Engineer: The target is a MarR family DNA-binding transcriptional regulator from Microbacteriaceae: MAERKNHEATSSYWYDDDADDVTRAILVLQALRRFKAADSAMRHRTQAEMDMNETDLLALRHLIAAEARGHEVGPKELSEVLRITTAATAKLLARLVHSGHIRREVHPTDRRAQRLYATRNAHQEVRKTLGDMHERMIAVAQDFSAEQQRAIIDFLDAMSTSMHTPAEESKAARHSLATRHPAAH

The starting design is a 63-residue minibinder: MSKLEEFESAIERWLYRGDMDIEEFLERYGLDSDLARYLFYIWWFFGFTPRELAEYILSEINK

Backbone model:
Amino acid sequence: MAERKNHEATSSYWYDDDADDVTRAILVLQALRRFKAADSAMRHRTQAEMDMNETDLLALRHLIAAEARGHEVGPKELSEVLRITTAATAKLLARLVHSGHIRREVHPTDRRAQRLYATRNAHQEVRKTLGDMHERMIAVAQDFSAEQQRAIIDFLDAMSTSMHTPAEESKAARHSLATRHPAAH
Amino acid sequence: MSKLEEFESAIERWLYRGDMDIEEFLERYGLDSDLARYLFYIWWFFGFTPRELAEYILSEINK
């Protein structure tokens, strides 16, 4: 604790603590913003490598998940899930069939019924493109100590919860935040 | 417990609790342990849930 004779001096840590705390918080938020920009850039590069935009990737995701549970997907369902028009869905399907990421099957007994599937090539591209990136990310995380990792997790969980909570509810329920966050699992 | 519930629990232990050797688990069901890399990445990049991953594993067994 600094002596009182430096009480009003600009070099006293006691009188600058709130400013230092705010400055450190701002630096953390700046780092988070840089991470968000890097993640966005990585996702844009991945989209370019696969020749797929964000909506295309959401379509692929839906088809992979649906096939895994034995659920057949047609163009109408895809339009509804992606929240785009039927015309936009038709363009998306034409693009993804042409690029070899999706295949269509026409029912033998109902030629208006189409079933959509991710191709083997699409599955292979996902494995190649994403695998290398995640291995590098895991290695970065492993270079931190367990205590540092816990602090990072706690911060990200708290920020995620704050972003999902409506402003009015957040003011009233701030101290009970941990009970509503899925990561508490 | 159904196979789907068992697989979902194994995924939760692997990804959320860190107390499951997922490669050994997959091998017990006759699956290539390299599938673990694909599961991790569709979880991370596509946001697959543990239930969706469990459904994927079950579908691979049935091929």
């Amino acid at each position: 604790m600094a002596e009182r004779k430096n009480h009003e001096a600009t070099s006293s840590y006691w009188y600058d603590d709130d400013a230092d705390d705010v400055t450190r918080a701002i630096l953390v938020l700046q780092a988070l913003r840089r991470f968000k920009a890097a993640d966005s850039a990585m996702r844009h590069r991945t989209q370019a490598e696969m020749d797929m935009n964000e909506t295309d990737l959401l379509a692929l995701r839906h088809l992979i998940a649906a096939e895994a549970r034995g659920h057949e997907v047609g163009p109408k369902e895809l339009s509804e899930v992606l929240r785009i028009t039927t015309a936009a869905t038709a363009k998306l399907l034409a693009r993804l069939v042409h690029s070899g990421h999706i295949r269509r099957e026409v029912h033998p007994t109902d030629r208006r019924a189409q079933r959509l599937y991710a191709t083997r090539n699409a599955h292979q591209e996902v494995r190649k493109t994403l695998g290398d990136m995640h291995e590098r990310m895991i290695a970065v995380a492993q270079d931190f100590s367990a205590e540092q990792q816990r602090a990072i997790i706690d911060f990200l969980d708290a920020m995620s919860t704050s972003m999902h909570t409506p402003a009015e509810e957040s003011k009233a329920a701030r101290h009970s935040l941990a009970t509503r966050h899925p990561a508490a699992h | 417990m159904s196979k789907l519930e068992e697989f979902e629990s194994a995924i939760e232990r692997w990804l959320y609790r860190g107390d499951m050797d997922i490669e050994e688990f997959l091998e017990r069901y006759g699956l290539d342990s390299d599938l673990a890399r694909y599961l991790f990445y569709i979880w991370w990049f596509f946001g697959f849930t543990p239930r969706e991953l469990a459904e994927y594993i079950l579908s691979e067994i049935n091929k």

How does it sit?

Analyst: Binder helix 3 lays aromatic side chains against the target's helices around Leu130 and His134. The following loop and helix 4 cover target Arg61, Ile64, Ala65 and Ala68. Salt bridges join binder Arg37 to target Glu135 and binder Glu52 to target Arg61. All the structures and outcomes here come from modelling, with no experimental test.

Engineer: We open with Phe46→Arg and Tyr56→Leu in the binder. Phe46 touches target Leu57, Arg61 and Val126; Tyr56 touches target Ile64 and Ala68.

Analyst: The pair is predicted to be very harmful, leaving no reliable binding mode. A positive charge beside target Arg61 is a plausible cause, though either substitution could contribute.

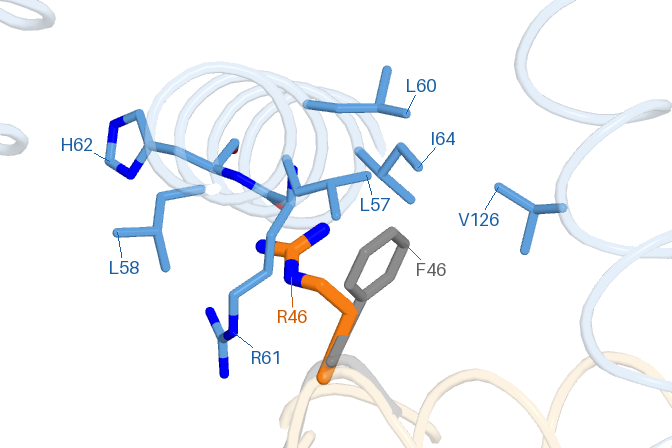
Phe46→Arg, overlaid on the earlier pose near target Leu57, Arg61 and Val126, with the old side chain gray, the new one orange and target residues blue. Each close-up shows one of several predicted models, with close polar atoms joined by dashes; some don't hold up in repeat predictions, and the text doesn't count them.

Engineer: Next come Tyr41→Phe, Phe48→Leu and Ser59→Asp. Tyr41 lies against target Leu130, Gly131 and His134, hydrogen bonding to Gly131's backbone. Phe48 covers target Arg61, Ile64 and Ala65, and Ser59 meets target Ala68.

Analyst: These are predicted to be severely harmful, and the placement becomes uncertain. A lost hydroxyl, a lost ring and an added charge are all suspects.

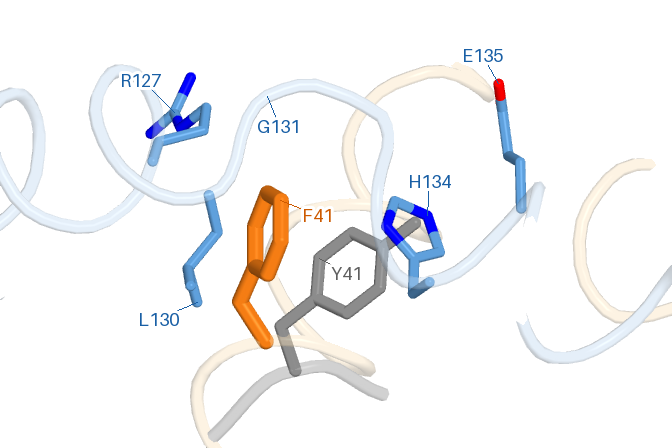
Tyr41→Phe near target Leu130, Gly131 and His134.

Engineer: What about Tyr38→Val with Glu52→Ile? Tyr38 hydrogen bonds to target His123 and touches Val126 and Arg127, while Glu52 pairs with target Arg61.

Analyst: Again the prediction is very harmful, without a dependable pose. Neither replacement can make its predecessor's polar interaction, which may be why.

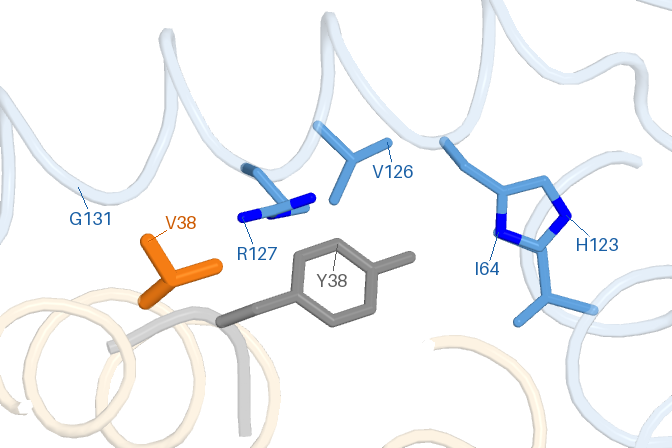
Tyr38→Val near target His123, Val126 and Arg127.

Engineer: And Ser59→Thr alone, where serine rests on target Ala68?

Analyst: It is predicted to be harmful. Threonine hydrogen bonds to Ala68's backbone, so the contacts don't explain the setback.

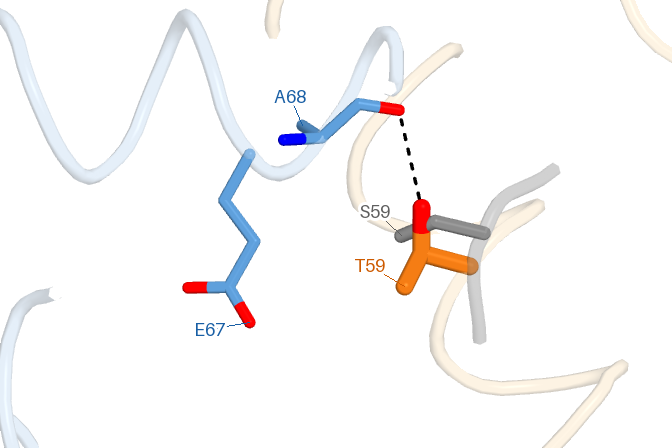
Ser59→Thr beside target Glu67 and Ala68.

Engineer: Phe48→Arg replaces the ring over target Arg61, Ile64 and Ala65.

Analyst: This single substitution is predicted to be highly harmful, and no convincing complex forms. The patch probably prefers a nonpolar ring, and Arg61 may repel another arginine.

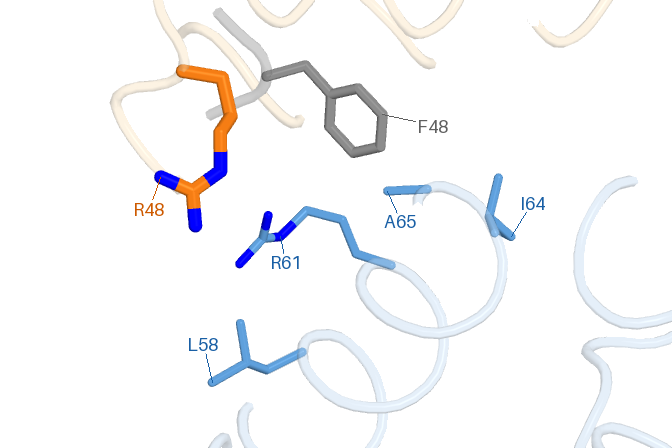
Phe48→Arg near target Arg61, Ile64 and Ala65.

Engineer: How about Phe48→Leu at that patch, with Ser59→Asn beside target Ala68?

Analyst: They too are predicted to be very harmful, with the pose unresolved. Being hydrophobic may not suffice at 48, but Asn59 could share the blame.

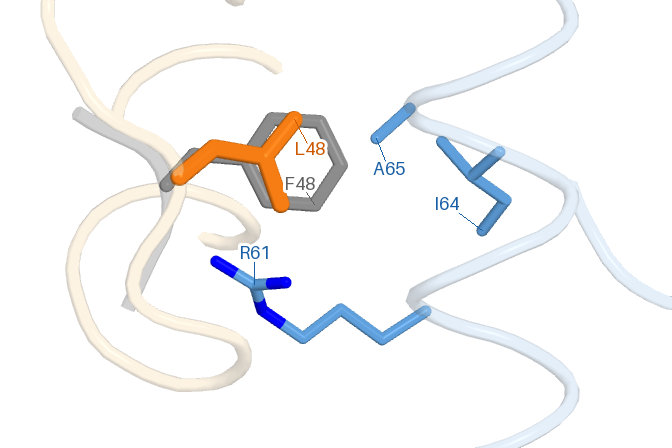
Phe48→Leu near target Arg61, Ile64 and Ala65.

Engineer: Now Ser33→Ala, Tyr41→Ile and Ile42→Tyr. Ser33 has no stable partner, Tyr41 spans target Leu130, Gly131 and His134, and Ile42 only grazes target Val126.

Analyst: The set is predicted to be helpful and becomes the current lead. Ile41 keeps only the Leu130 contact, while Tyr42 hydrogen bonds to target His123. Binder Tyr56 gains a hydrogen bond to target Arg127, Tyr38 leaves target Val126, and Ala33 stays clear. The new bonds may outweigh the losses, but no substitution can be credited separately.

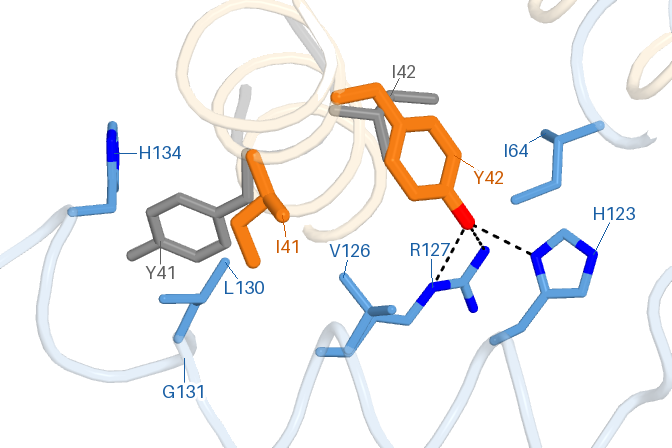
Tyr41→Ile and Ile42→Tyr near target His123, Arg127 and Leu130.

Engineer: On that design, take Arg37→Ala, Ile41→Phe and Glu55→Lys. The old residues meet target Glu135, Leu130 and Arg69, respectively.

Analyst: Together they are predicted to be strongly harmful, giving no trustworthy pose. Removing a salt bridge and putting lysine near Arg69 could both spoil the charge match.

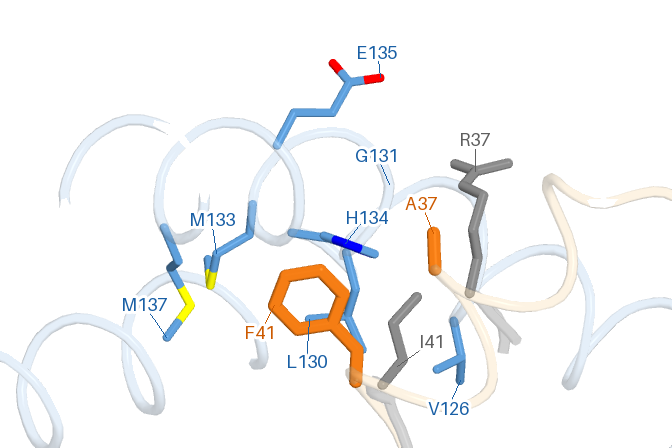
Ile41→Phe and Arg37→Ala near target Leu130, His134 and Glu135.

Engineer: Then Phe45→Met, Phe46→Tyr and Phe48→Tyr? Phe45 sits among target Met42, Arg43, Thr46, Leu57 and Leu130. The other two rings both touch target Arg61 and nearby nonpolar residues.

Analyst: Conservative as they look, they are predicted to be very harmful, and the binder finds no clear position. These sites may tolerate little change in shape or polarity.

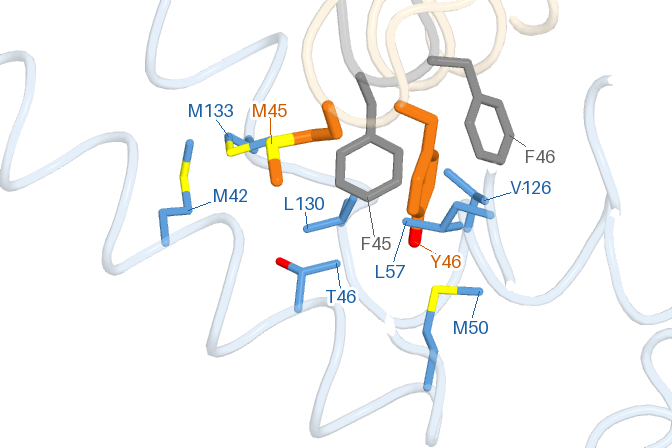
Phe45→Met and Phe46→Tyr near target Met42, Leu57, Val126 and Leu130.

Engineer: Consider Arg37→Asp, Phe45→Tyr and Tyr56→Lys. Arg37 pairs with target Glu135, Phe45 fills that same pocket, and Tyr56 touches target Ala68 and bonds to Arg127.

Analyst: The combination is predicted to be harmful. Asp37 faces Glu135's like charge, Tyr45 loses target Leu57, and Lys56 retains only Ala68. These changes likely outweigh binder Tyr42's new contact with target Ile64.

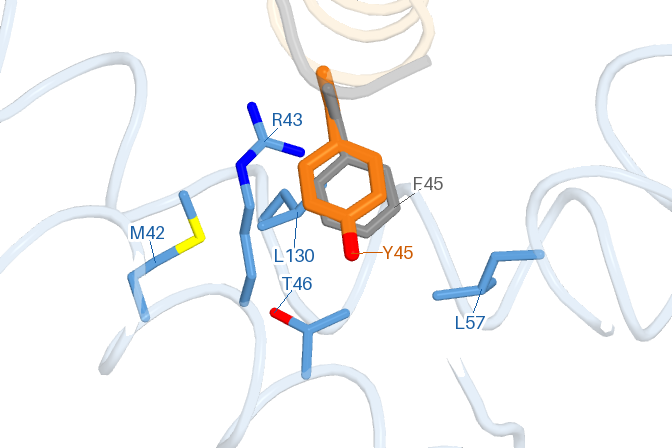
Phe45→Tyr among target Met42, Arg43, Thr46, Leu57 and Leu130.

Engineer: What of Ile57→Met and Ile61→Leu, in binder helix 4? Neither isoleucine consistently touches the target.

Analyst: They are predicted to be helpful, and both enter the current lead. The replacements also stay off the target, so contacts offer no explanation. Methionine and leucine generally suit helices better than isoleucine, which might steady the fold.

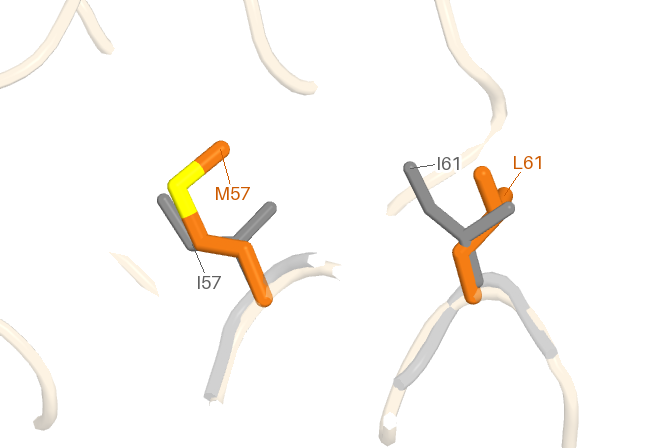
Ile57→Met and Ile61→Leu in the binder.

Engineer: Next are Tyr38→Arg and Phe48→His. Tyr38 rests on target Arg127, and Phe48 still covers target Arg61, Ile64 and Ala65.

Analyst: This round is predicted to be very harmful. His48 reaches only Ala65, and Arg38 lies against Arg127. Binder Tyr56 loses its bond to Arg127, though Tyr42 gains target Ile64. Reduced packing and adjacent positive charges are likely costs.

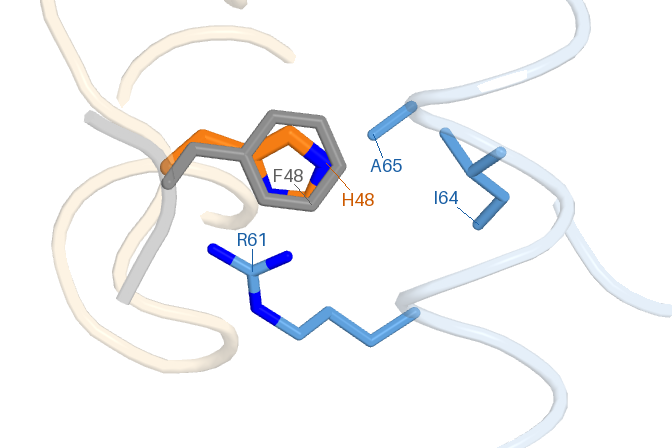
Phe48→His near target Arg61, Ile64 and Ala65.

Engineer: And Leu26→Ala, in binder helix 2, where leucine has no lasting target contact?

Analyst: That is predicted to be helpful, and it joins the current lead. Ala26 stays off the target, but binder Ile22, Tyr42 and Phe46 gain packing against target His134, His123 and Leu60, respectively. The smaller side chain may let the helices settle differently.

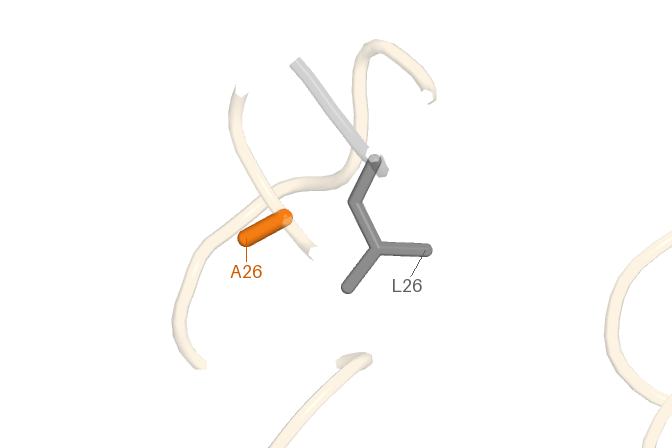
Leu26→Ala, with the old binder overlaid on the new pose.

Engineer: Phe45→Leu changes the residue nestled among target Met42, Arg43, Thr46, Leu57 and Leu130.

Analyst: On its own, it is predicted to be severely harmful. Leucine reaches only target Leu130 and Met133, and the backbone hydrogen bond to Arg43 disappears. Binder residues 41 and 42 gain contacts while Ile22 and Phe40 lose some. The pocket seems to need phenylalanine's size and flat shape.

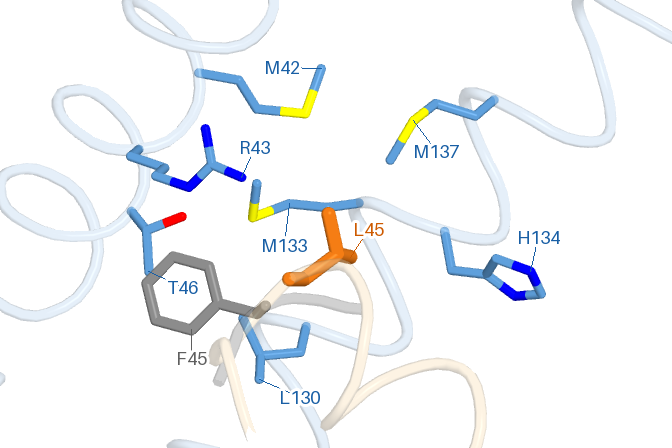
Phe45→Leu near target Met42, Arg43, Leu130 and Met133.

Engineer: How do Arg37→Val and Phe40→Glu fare? Arg37 bridges to target Glu135, and Phe40 covers target Met133, His134 and Met137.

Analyst: They are predicted to be harmful. Val37 merely brushes His134, Glu40 loses both methionines, and binder Ile22, Tyr42 and Phe45 each shed a contact. Losing both the salt bridge and the nonpolar cover probably matters.

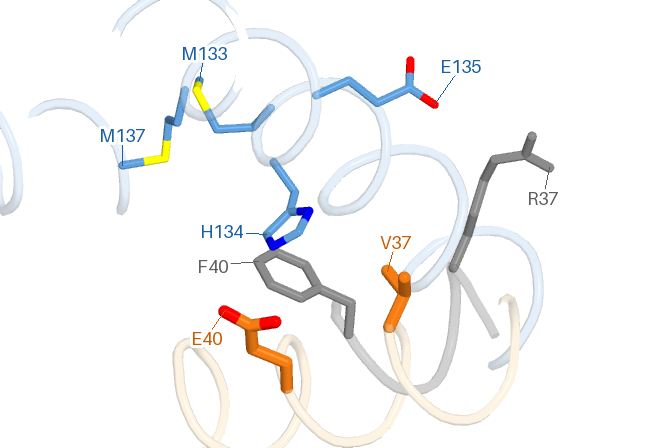
Phe40→Glu and Arg37→Val near target Met133, His134, Glu135 and Met137.

Engineer: Now Phe45→Met, Phe48→Tyr and Glu52→Tyr. Phe45 occupies the pocket by target Met42, while Phe48 and Glu52 both meet target Arg61 and Ala65.

Analyst: The trio is predicted to be very harmful, with no credible docking. Disturbing two ring sites while removing the Arg61 salt bridge may be too much.

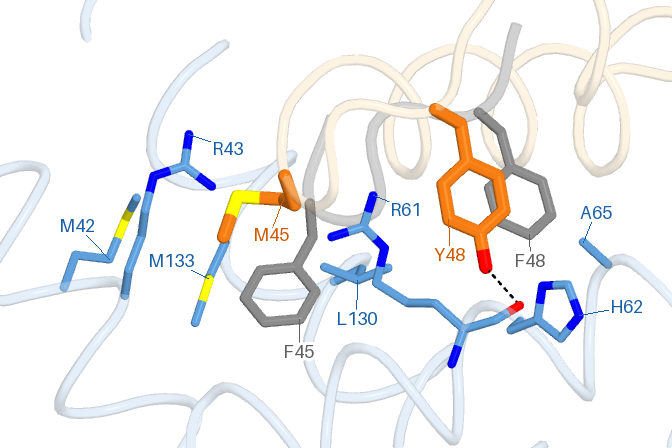
Phe45→Met and Phe48→Tyr near target Met42, Arg43, Arg61 and Ala65.

Engineer: What about Lys3→Leu, Arg28→Ser and Leu35→Glu, where none of the originals holds a target contact?

Analyst: These are predicted to be harmful. Glu35 only skims target Arg127, while binder Ile22, Trp44 and Tyr56 lose target His134, Met133 and Ile64, respectively. The effect may travel through the binder's fold.

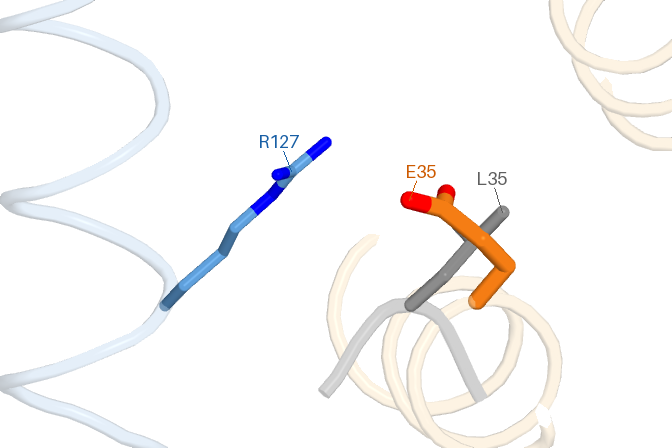
Leu35→Glu near target Arg127.

Engineer: Take Phe45→Tyr, Phe46→Tyr and Glu55→Ile. Phe45 is in its usual pocket, Phe46 touches target Leu60, Arg61, Ile64 and Val126, and Glu55 touches target Ala68 and Arg69.

Analyst: The result is predicted to be highly harmful. The binder shifts: Tyr45 loses target Thr46 and Leu57, Tyr46 moves to target Met50 and Leu57, and Ile55 keeps only Ala68. Despite some new contacts, binder Arg37's salt bridge breaks. The added hydroxyls may fit these largely nonpolar sites poorly.

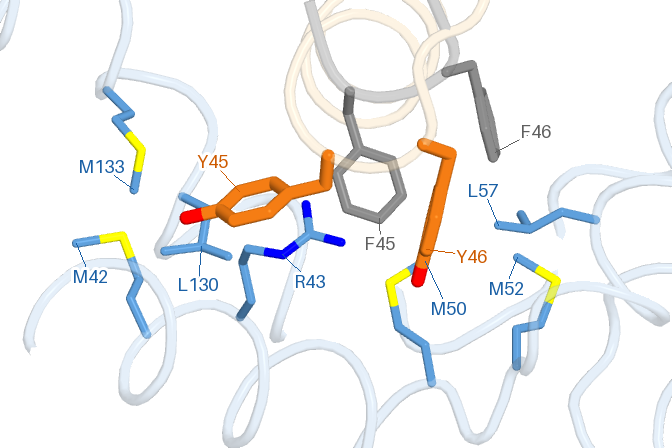
Phe45→Tyr and Phe46→Tyr near target Met42, Met50, Leu57 and Leu130.

Engineer: Which design is best overall?

Analyst: The one carrying Leu26→Ala, Ser33→Ala, Tyr41→Ile, Ile42→Tyr, Ile57→Met and Ile61→Leu. It is predicted to be far better than the start, with a confidently modelled interface.

Its sequence is: MSKLEEFESAIERWLYRGDMDIEEFAERYGLDADLARYLFIYWWFFGFTPRELAEYMLSELNK

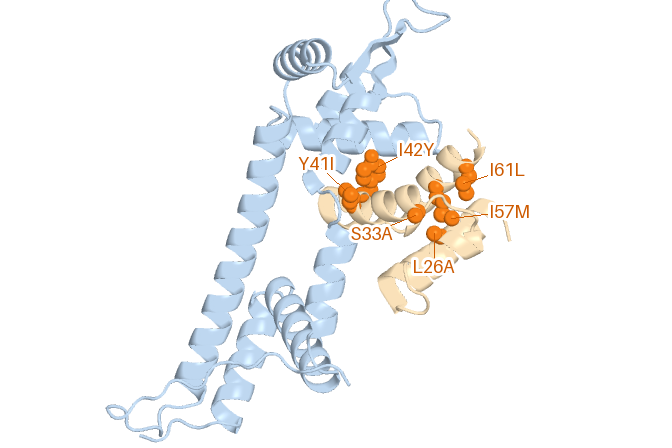
The final complex, with the target pale blue, the binder pale orange and side chains that differ from the start as orange spheres.

Engineer: So what does this target want from a binder?

Analyst: The predictions favor phenylalanine at binder positions 45 and 48, the first in the pocket around target Met42 and Leu130, the second over target Arg61, Ile64 and Ala65. Single substitutions support both. Binder Phe46, Phe40 and Trp44 extend the nonpolar surface, though Trp44 is never varied.

On evidence from combined substitutions, they also favor binder Ile41 against target Leu130, and tyrosines at 38, 42 and 56 around target His123 and Arg127. Charges should complement the target, with binder Arg37 facing Glu135 and binder Glu52 and Glu55 near Arg61 and Arg69. Position 59 does best as serine among the residues tried, and alanine at 26 helps from outside the interface.

The models argue against shrinking the central rings, making them more polar, or placing like charges together.